Design review of a minibinder against a Parapedobacter DUF2249 protein

The target is a DUF2249 domain-containing protein from Parapedobacter, and the sequence used here may be just one domain of it. Its site is mostly helical and brings together two stretches far apart in the chain, each mixing nonpolar and charged side chains.

Target sequence: MIINKHTRVSEVIKVNADSIAAIAALAKPLRKLKNPLLRRVMAPRVTLAEAAAIGGCSMADIRAALEPLGFRFADEMLMESQEERNNIERPDWLAAADEDAVDFFDVREMIESGDDPLRAIVQRYGALPTGNLLCIVNSFVPYPLINLLGKKGAKSFVETVGDKVYHTWFFKRDAFAKPTETPAADRVMMHDSPSFDRILATYAEAKLVRLDVRSLPMPQPMEAILETLPTLSPGQALYVQHKRVPLHLLEELADQAYVAHIHEVGAGDVKLLIVPRV

Starting minibinder, 63 residues: GPDVEKMPPDDRKEYLGLYMRRETKVFARLGKELDGQMSEQDKKDFLEFYLDLMALLNKKANQ

The predicted pose of the binder on its target:
């Protein structure tokens, strides 16, 4: 089984029950896994990284305990993939780019000061002429942003240009261009007004649960969404009026069981349609 | 879950704050469900695990 730091302890135990003793031996707090009652509580509720942190041990210690049991860590595969990606030649649309056709946006200072650059990035991409480029400079690879702009038809390319310095290039395509497909592209979708209204119109009023969270202080908007989603009957969708795009929440929901449709009407006015995946 | 270390600070606080509230409700429900099956030592270990998880998540939320 291939695992990573986000794999739940219950998942490794399900594959090989010898994992119980192996993990429990790493640290005193983890010995609770030997008790079936406490294991029922603990194992589904923590990842391997969280177990390591609680136990005061490292992911290397977890790896050494689990590799003899037939597990393989995706961290090594991810490192190889990143090295292969760094060796990939630039696509033609980037290699041919005119310097005057590039908007460079370094968001690192904004993030370190506690500001969210997402709105500014979406606004810059929207203002970008067709055929021009937006380059986002981050300290990490912004996979949610890649998925979001890919659904708007952008082509993307990621470069590592220094230690923890990443350039993520976006090529602005015609608004009618087919969305760029990625494994997560169908789960969190950005729309213009006509596209959002078209999807919303497929739901009868009785099938829409409506929620306005614009007046709620953080974290109440997220809590209201998460409390309402389990109450949806088959065929219902949750329509939310929000003051910002809660992109990380929506990506988490998409990883679980939902599709999110987003339309940013303007500053402080965002429409969300959250649909259970069948 | 997502890699919270890569989140913007406000998004990280919002996500982890909500996650901690959800886990608190889950542990309260499980504690009630298992109360008759747990020894006094089991109850102490259950609470200790809950508190260790909350401390970890709170630390990550405030980094």
């Amino acid at each position: 089984m291939i695992i990573n730091k986000h794999t739940r302890v219950s998942e490794v135990i399900k594959v090989n029950a010898d994992s119980i003793a192996a993990i429990a031996a790493l640290a005193k707090p983890l010995r609770k896994l030997k008790n079936p009652l406490l294991r029922r509580v603990m194992a589904p509720r923590v990842t391997l990284a969280e177990a390591a942190a609680i136990g005061g041990c490292s992911m290397a210690d977890i790896r050494a305990a689990l590799e003899p049991l037939g597990f393989r860590f995706a961290d090594e595969m991810l490192m190889e993939s990143q090295e292969e990606r760094n060796n990939i030649e630039r696509p033609d649309w980037l290699a041919a780019a005119d310097e005057d056709a590039v908007d460079f946006f370094d968001v690192r200072e904004m993030i370190e000061s506690g500001d969210d650059p997402l709105r500014a990035i979406v606004q810059r991409y929207g203002a970008l002429p067709t055929g021009n480029l937006l380059c986002i400079v981050n300290s990490f690879v912004p996979y949610p942003l890649i998925n979001l702009l890919g659904k708007k038809g952008a082509k993307s390319f990621v470069e590592t240009v220094g230690d923890k310095v990443y350039h993520t290039w976006f090529f602005k395509r015609d608004a009618f261009a087919k969305p760029t497909e990625t494994p997560a592209a169908d789960r969190v979708m950005m729309h213009d007004s006509p596209s959002f209204d078209r999807i919303l119109a497929t739901y009868a009023e009785a099938k829409l649960v409506r929620l306005d969270v614009r007046s709620l202080p953080m974290p109440q908007p997220m809590e209201a969404i998460l409390e309402t989603l389990p109450t949806l009957s088959p065929g219902q969708a949750l329509y939310v009026q929000h003051k910002r795009v809660p992109l990380h929440l929506l990506e988490e929901l998409a990883d679980q069981a939902y599709v999110a449709h987003i339309h940013e009407v303007g500053a402080g006015d965002v429409k969300l349609l959250i649909v259970p995946r069948v | 879950g997502p890699d919270v270390e890569k989140m913007p600070p406000d998004d990280r606080k919002e996500y982890l704050g909500l996650y901690m509230r959800r886990e608190t409700k889950v542990f309260a429900r499980l504690g009630k469900e298992l109360d008759g099956q747990m020894s006094e030592q089991d109850k102490k270990d259950f609470l200790e695990f809950y508190l260790d998880l909350m401390a970890l998540l709170n630390k990550k939320a405030n980094q």

Every structure and outcome here comes from computational prediction, and none from an assay.

In the starting model, the binder's first helix spans both stretches. Binder D11 and R21 form salt bridges with target R244 and E223, and binder E14 and L18 lie against target M222. Further along, binder E23, V26, F27 and L30 gather around target V41 and R45. The second helix runs over target K32, L38, M42, V46 and I54. Each step alters the template, meaning the best design so far, and is judged against it.

Step 1 is E5K, and predicted affinity is essentially unchanged. Binder E5 sits in the N-terminal loop and only grazes target K5. The binder shifts, and the new lysine finds no lasting partner, which suggests that the charge here matters little. The starting design remains the template.

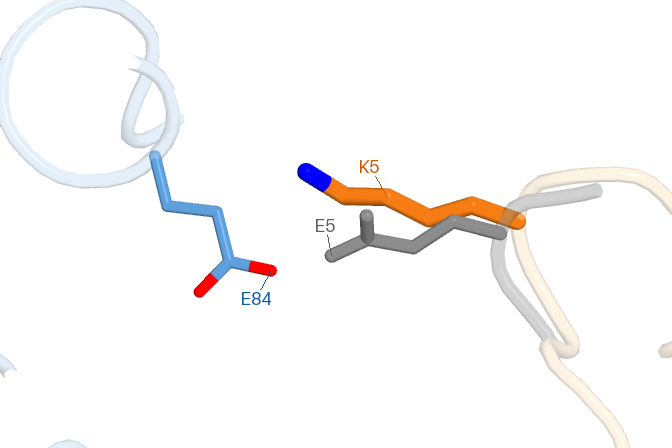
Binder E5K near target E84, with the old side chain in gray, the new one in orange and target residues in blue. Each close-up shows one of several predicted models, with close polar atoms joined by dashes; a bond that most other predictions lack is treated as absent in the text.

Step 2 is D45V, which gives a far poorer predicted binder. In the second helix, D45 rests against target K32 and L38, whereas the valine variant cannot be placed reliably on the target. Valine removes a negative charge beside a lysine, and its branched side chain is less suited to a helix. Either could contribute.

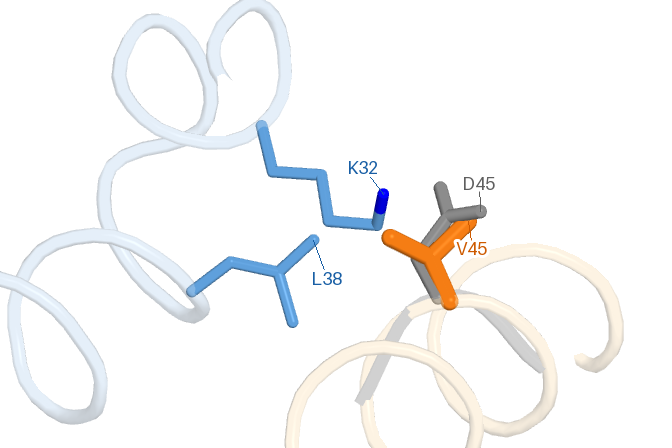
Binder D45V with target K32 and L38.

Step 3 combines D3S/M38V, and the pair is predicted to weaken binding greatly. Both are loop residues. Binder D3 forms a salt bridge with target K5 and leans on target H6, while binder M38 just brushes target L37. The variant has no dependable binding geometry. Losing the charge pair is a plausible cause, but the two substitutions cannot be separated.

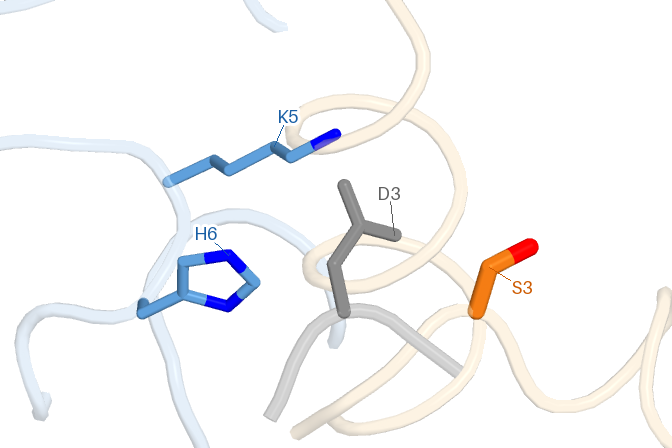
Binder D3S with target K5 and H6.

Step 4, M7N/E33D, underperforms in silico. The binder's loop residue M7 lies against target H248, and E33 in its first helix pairs with target R40. Asparagine offers less nonpolar surface, and aspartate keeps the charge with a shorter reach. The variant's placement is uncertain, so either explanation remains an inference.

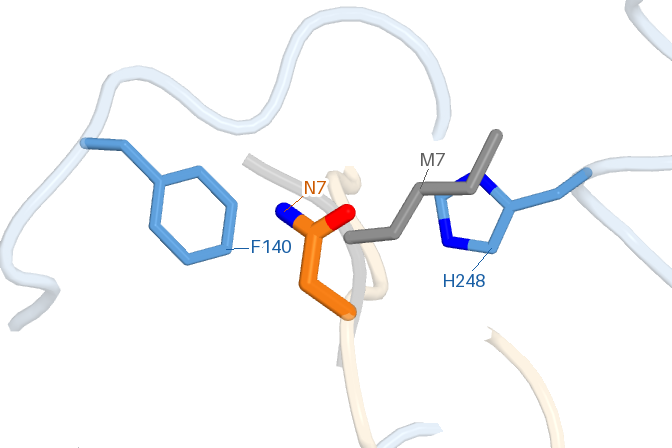
Binder M7N with target F140 and H248.

Step 5 introduces F49T, and predicted affinity is much lower. F49 projects from the binder's second helix onto target M42 and V46. With threonine, the model settles on no convincing complex. A small, partly polar side chain probably cannot cover this hydrophobic patch as the phenyl ring does.

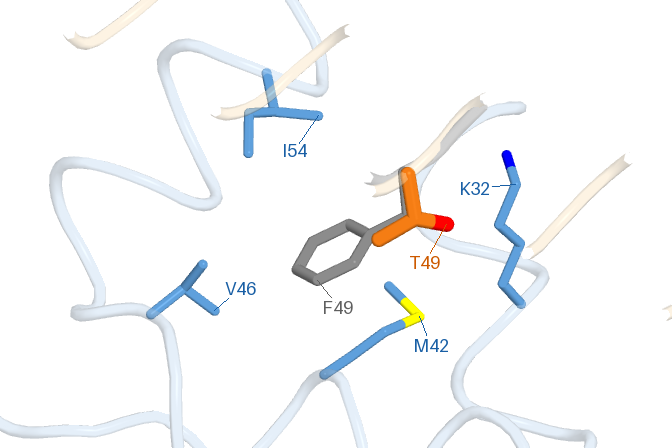
Binder F49T with target K32, M42, V46 and I54.

Step 6 introduces F49Y, which underperforms by a wide margin in silico. Tyrosine keeps the ring that meets target M42 and V46, yet this variant also lacks a trustworthy placement. Its hydroxyl may be crowded or buried without a partner. Together with the threonine result, this suggests that the position needs both bulk and a wholly nonpolar side chain.

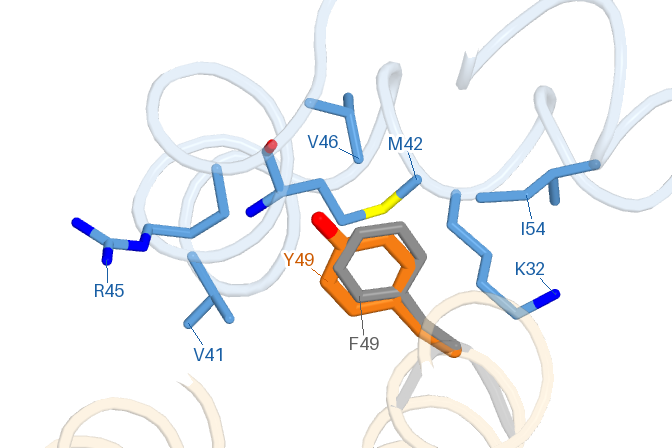
Binder F49Y with target K32, V41, M42, R45, V46 and I54.

Step 7 combines D3Y/L34I and yields a poorer predicted binder. Tyrosine loses the contacts that binder D3 makes with target K5 and H6. In the first helix, isoleucine settles against target L37 and V41, which leucine only skims. The binder moves, and its E5 takes over the salt bridge to target K5. These gains evidently fall short, though the loss cannot be assigned to one substitution.

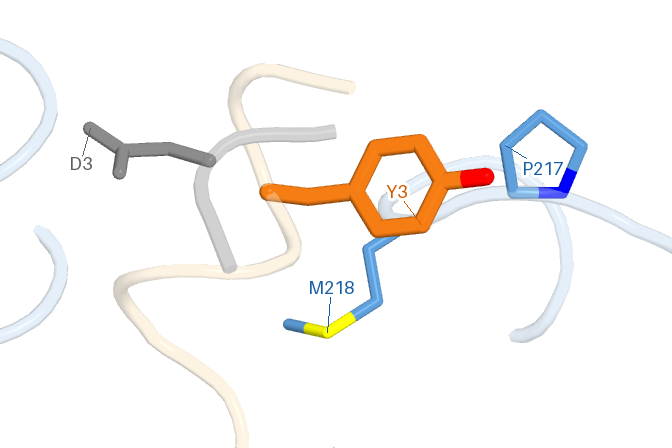
Binder D3Y with target P217 and M218.

Step 8 is P8S, and it performs about as well as the template in silico. The loop proline has only a glancing contact with target I111, and serine has no persistent one. In the shifted complex, binder E5 pairs with target K5 and binder F49 reaches target V41, without a net benefit. The substitution is not kept.

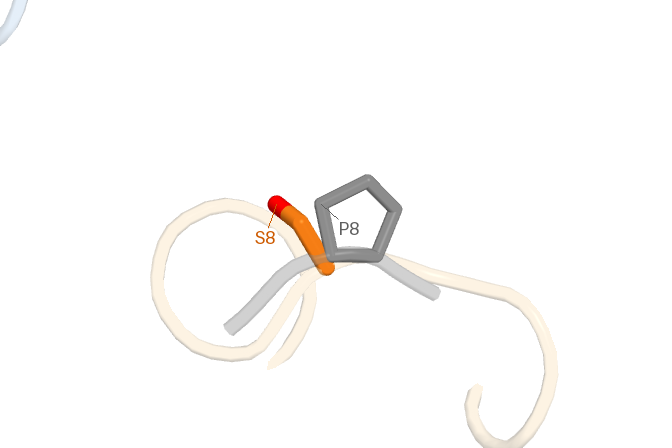
Binder P8S, with no target residue near enough to be drawn.

Step 9, L18W/F27Y, is predicted to weaken binding. Both positions are in the first helix. Binder L18 lies against target M222 and E223, but tryptophan holds no contact there, while Y27 keeps the phenylalanine's partners, target V41 and R45. The binder repositions, bringing its L51 against target P144. Tryptophan may be too large for the leucine's place, although the tyrosine could also contribute.

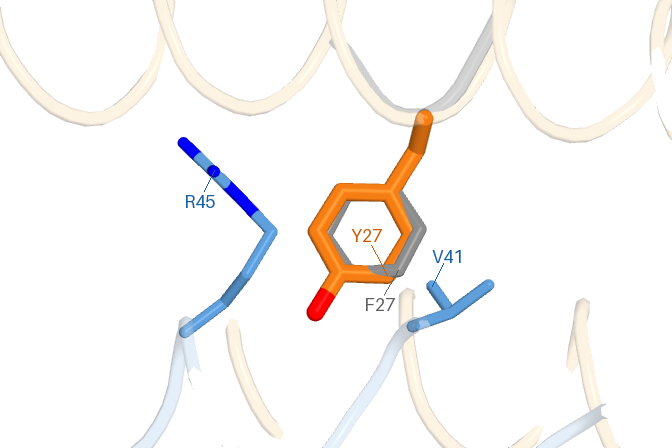
Binder F27Y with target V41 and R45.

Step 10 is Y19R, and predicted affinity is higher. Y19, in the first helix, hardly reaches target R45 and E50. Arginine engages both as the binder adjusts, donating a hydrogen bond to the backbone of R45 and forming a salt bridge with E50. Its long, flexible, positively charged side chain appears well matched to a backbone carbonyl beside a carboxylate. The Y19R design becomes the template.

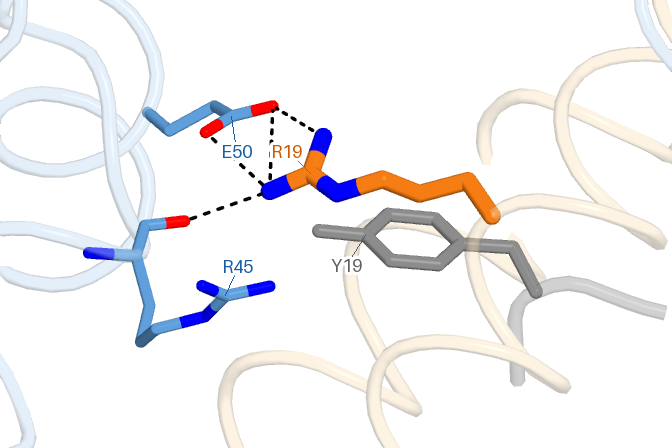
Binder Y19R with target R45 and E50.

Step 11 combines E5K/F46L and outperforms the template in silico. Binder position 5 has no stable contact before or after, and leucine in the second helix meets the same target L38 and V41 as phenylalanine. The differences appear elsewhere as the binder shifts. Its D10 now lies against target M218 and makes a backbone hydrogen bond with target R244, and its D11 gains a salt bridge to R244, while binder L34 leaves target L37. The smaller leucine may let the helices seat better. E5K alone is neutral in step 1, but that is on a different template, so neither substitution can take sole credit. Both are carried forward with Y19R.

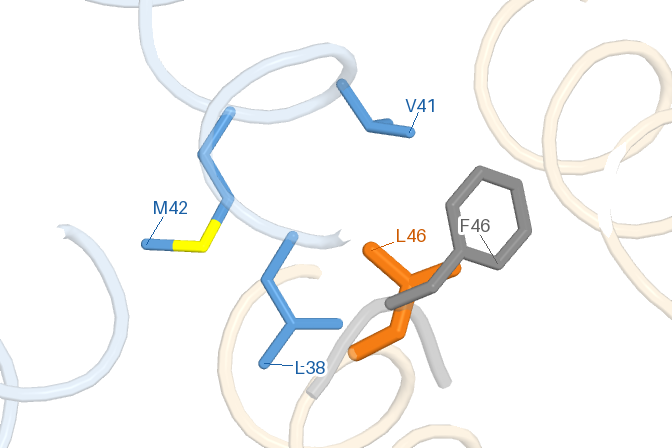
Binder F46L with target L38, V41 and M42.

Step 12 tests F27Y by itself, and predicted affinity is lower. Binder F27 covers target V41 and R45, and this time tyrosine retains neither. The binder moves, its D10 losing its packing against target R244 and its E14 losing contacts with target P246 and the H248 backbone. Tyrosine can occupy this spot, as step 9 shows, but both variants carrying it fall behind, so the added hydroxyl seems unfavorable.

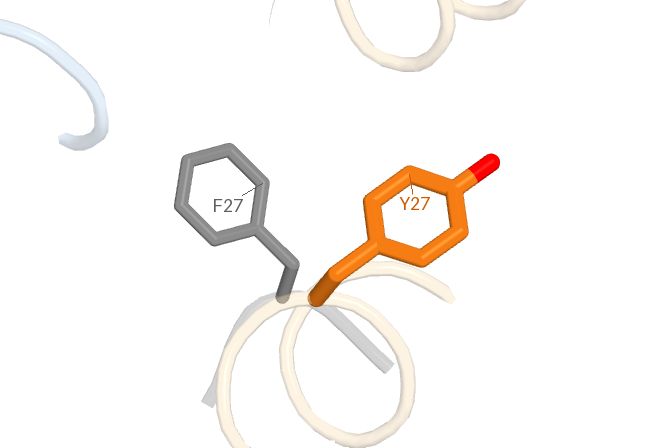
Binder F27Y, with no target residue close enough to show.

Step 13 is P2T, which makes a poorer predicted binder. P2, in the N-terminal loop, has no regular partner, and threonine merely grazes target H6. The binder shifts and its L18 parts from target E252. The local contacts do not explain the result, although proline may help by restraining the loop.

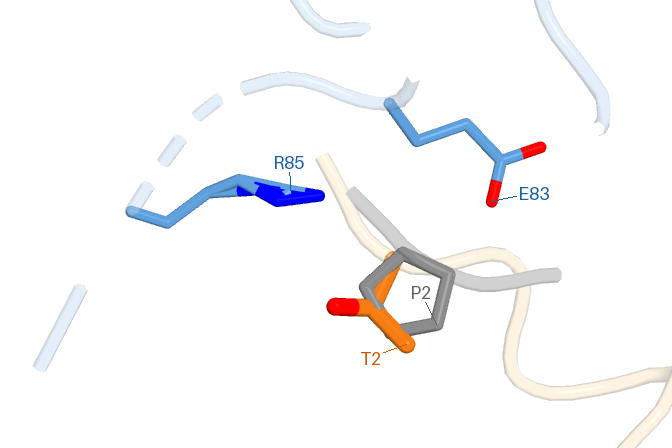
Binder P2T with target E83 and R85.

Step 14 introduces Q37K and leaves predicted binding about level. At the end of the first helix, glutamine and lysine both rest on target L37, presumably through their methylene groups. Lysine also brings a positive charge close to target R40, with no evident net cost. The template keeps its glutamine.

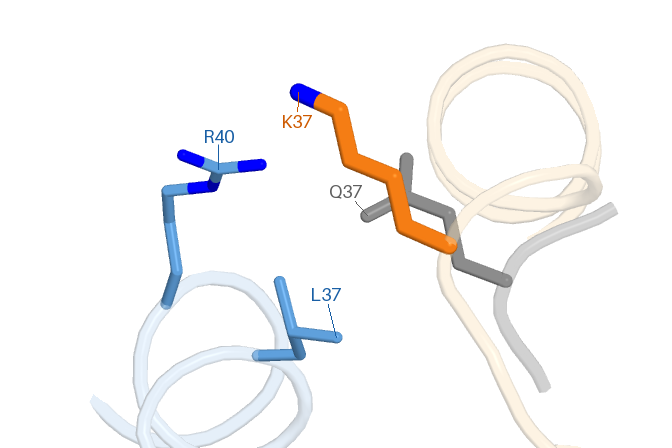
Binder Q37K with target L37 and R40.

Step 15 combines R21W/L34K, and predicted affinity falls sharply. In the template's first helix, R21 lies against target L226, and L34 sits at the edge of target L37, R40 and V41. No reliable complex emerges for the variant. Tryptophan puts a rigid ring in place of a flexible chain, and lysine adds charge near an arginine and two nonpolar residues. Either or both may be responsible.

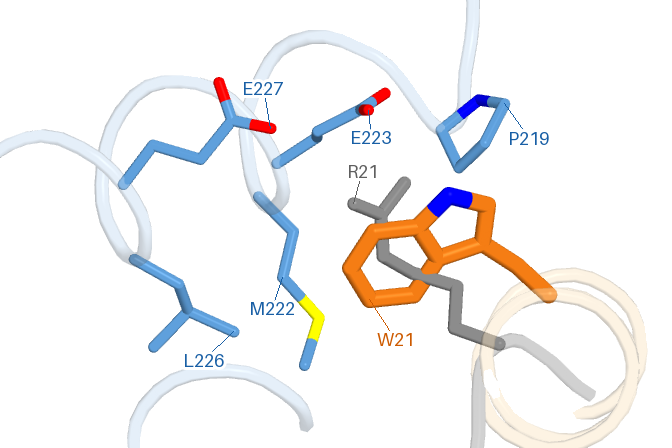
Binder R21W with target P219, M222, E223, L226 and E227.

Step 16, D42L/D52F, gives a much poorer predicted binder. In the second helix, D42 hydrogen bonds to target N35, and leucine trades that bond for contact with target L37 and L38. Phenylalanine at binder position 52 touches target I54, as the aspartate does. The displaced binder adds packing from its L34 to target L37 and from its F49 to target V41, but its D10 lets go of target M218 and R244. Extra hydrophobic contact on one side of the site may be drawing the binder away from the other.

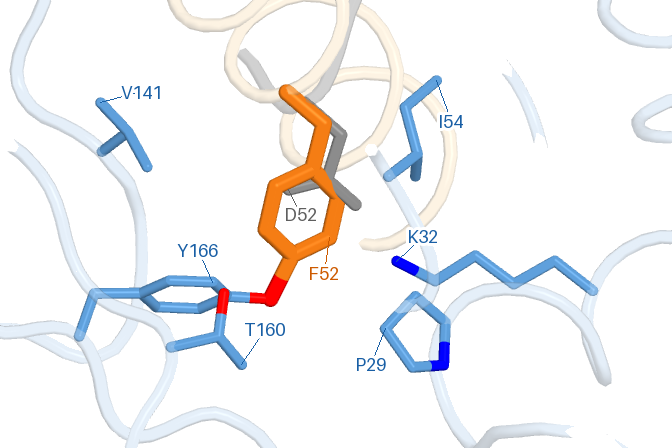
Binder D52F with target P29, K32, I54, V141, T160 and Y166.

Step 17 is K13M, and it is predicted to weaken binding severely. K13, early in the first helix, lies against target M218, while methionine keeps no steady partner. Binder D10 again loses target M218 and R244. In the rearranged complex, binder R21 and K25 meet target E252, and binder R22 comes close to the like charge of target R45. Lysine may help hold this end of the helix in position, since a nonpolar chain of similar length does not replace it.

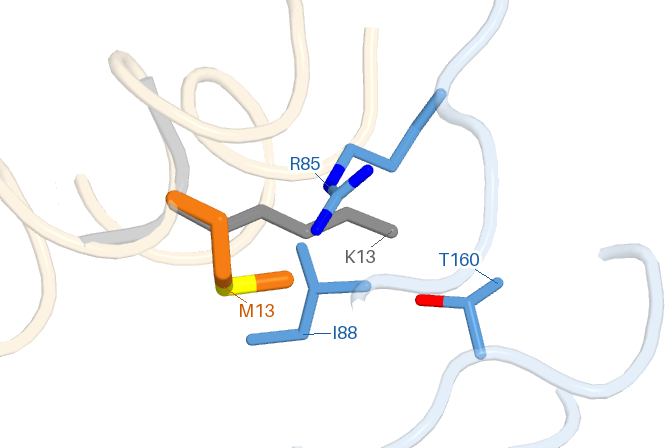
Binder K13M with target R85, I88 and T160.

The best design overall is the template from step 11, E5K/Y19R/F46L. It is a far better predicted binder than the starting design, and its interface is modelled with confidence.

Final sequence: GPDVKKMPPDDRKEYLGLRMRRETKVFARLGKELDGQMSEQDKKDLLEFYLDLMALLNKKANQ

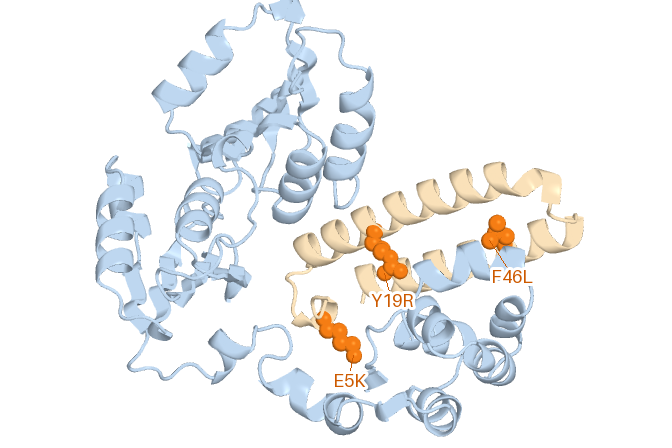
The whole final complex, with the target in pale blue, the binder in pale orange and the side chains that differ from the start as orange spheres.

The predictions favor a binder that holds both parts of the site at once. On the target's C-terminal part, that means charged residues early in the first helix. Binder D10, D11 and E14 surround target R244, with E14 also hydrogen bonding to the target backbone from L247 to L249. Binder K13 rests on target M218, binder L18 sits against target M222, H248 and L249, and binder R22 pairs with target E252. Of these, only K13 is tested alone, so the case for the others rests mainly on modelled contacts.

On the target's N-terminal part, the predictions favor arginine at binder position 19, reaching target E50 and the R45 backbone, beside a nonpolar core. That core has phenylalanine at binder positions 27 and 49 and leucine at 30, 46 and 53, covering target L38, V41, M42, V46 and I54. Its rim is acidic, with binder D45 and E48 at target K32, binder E23 at target R45 and binder D42 at target N35. Binder positions 5 and 37 tolerate lysine.

The models argue against tyrosine in place of either core phenylalanine, threonine at binder position 2 or 49, and the nonpolar substitutions K13M and D45V. They also advise caution with added hydrophobic bulk, since new packing does not raise predicted affinity in the variant that gives up its hold around target M218 and R244.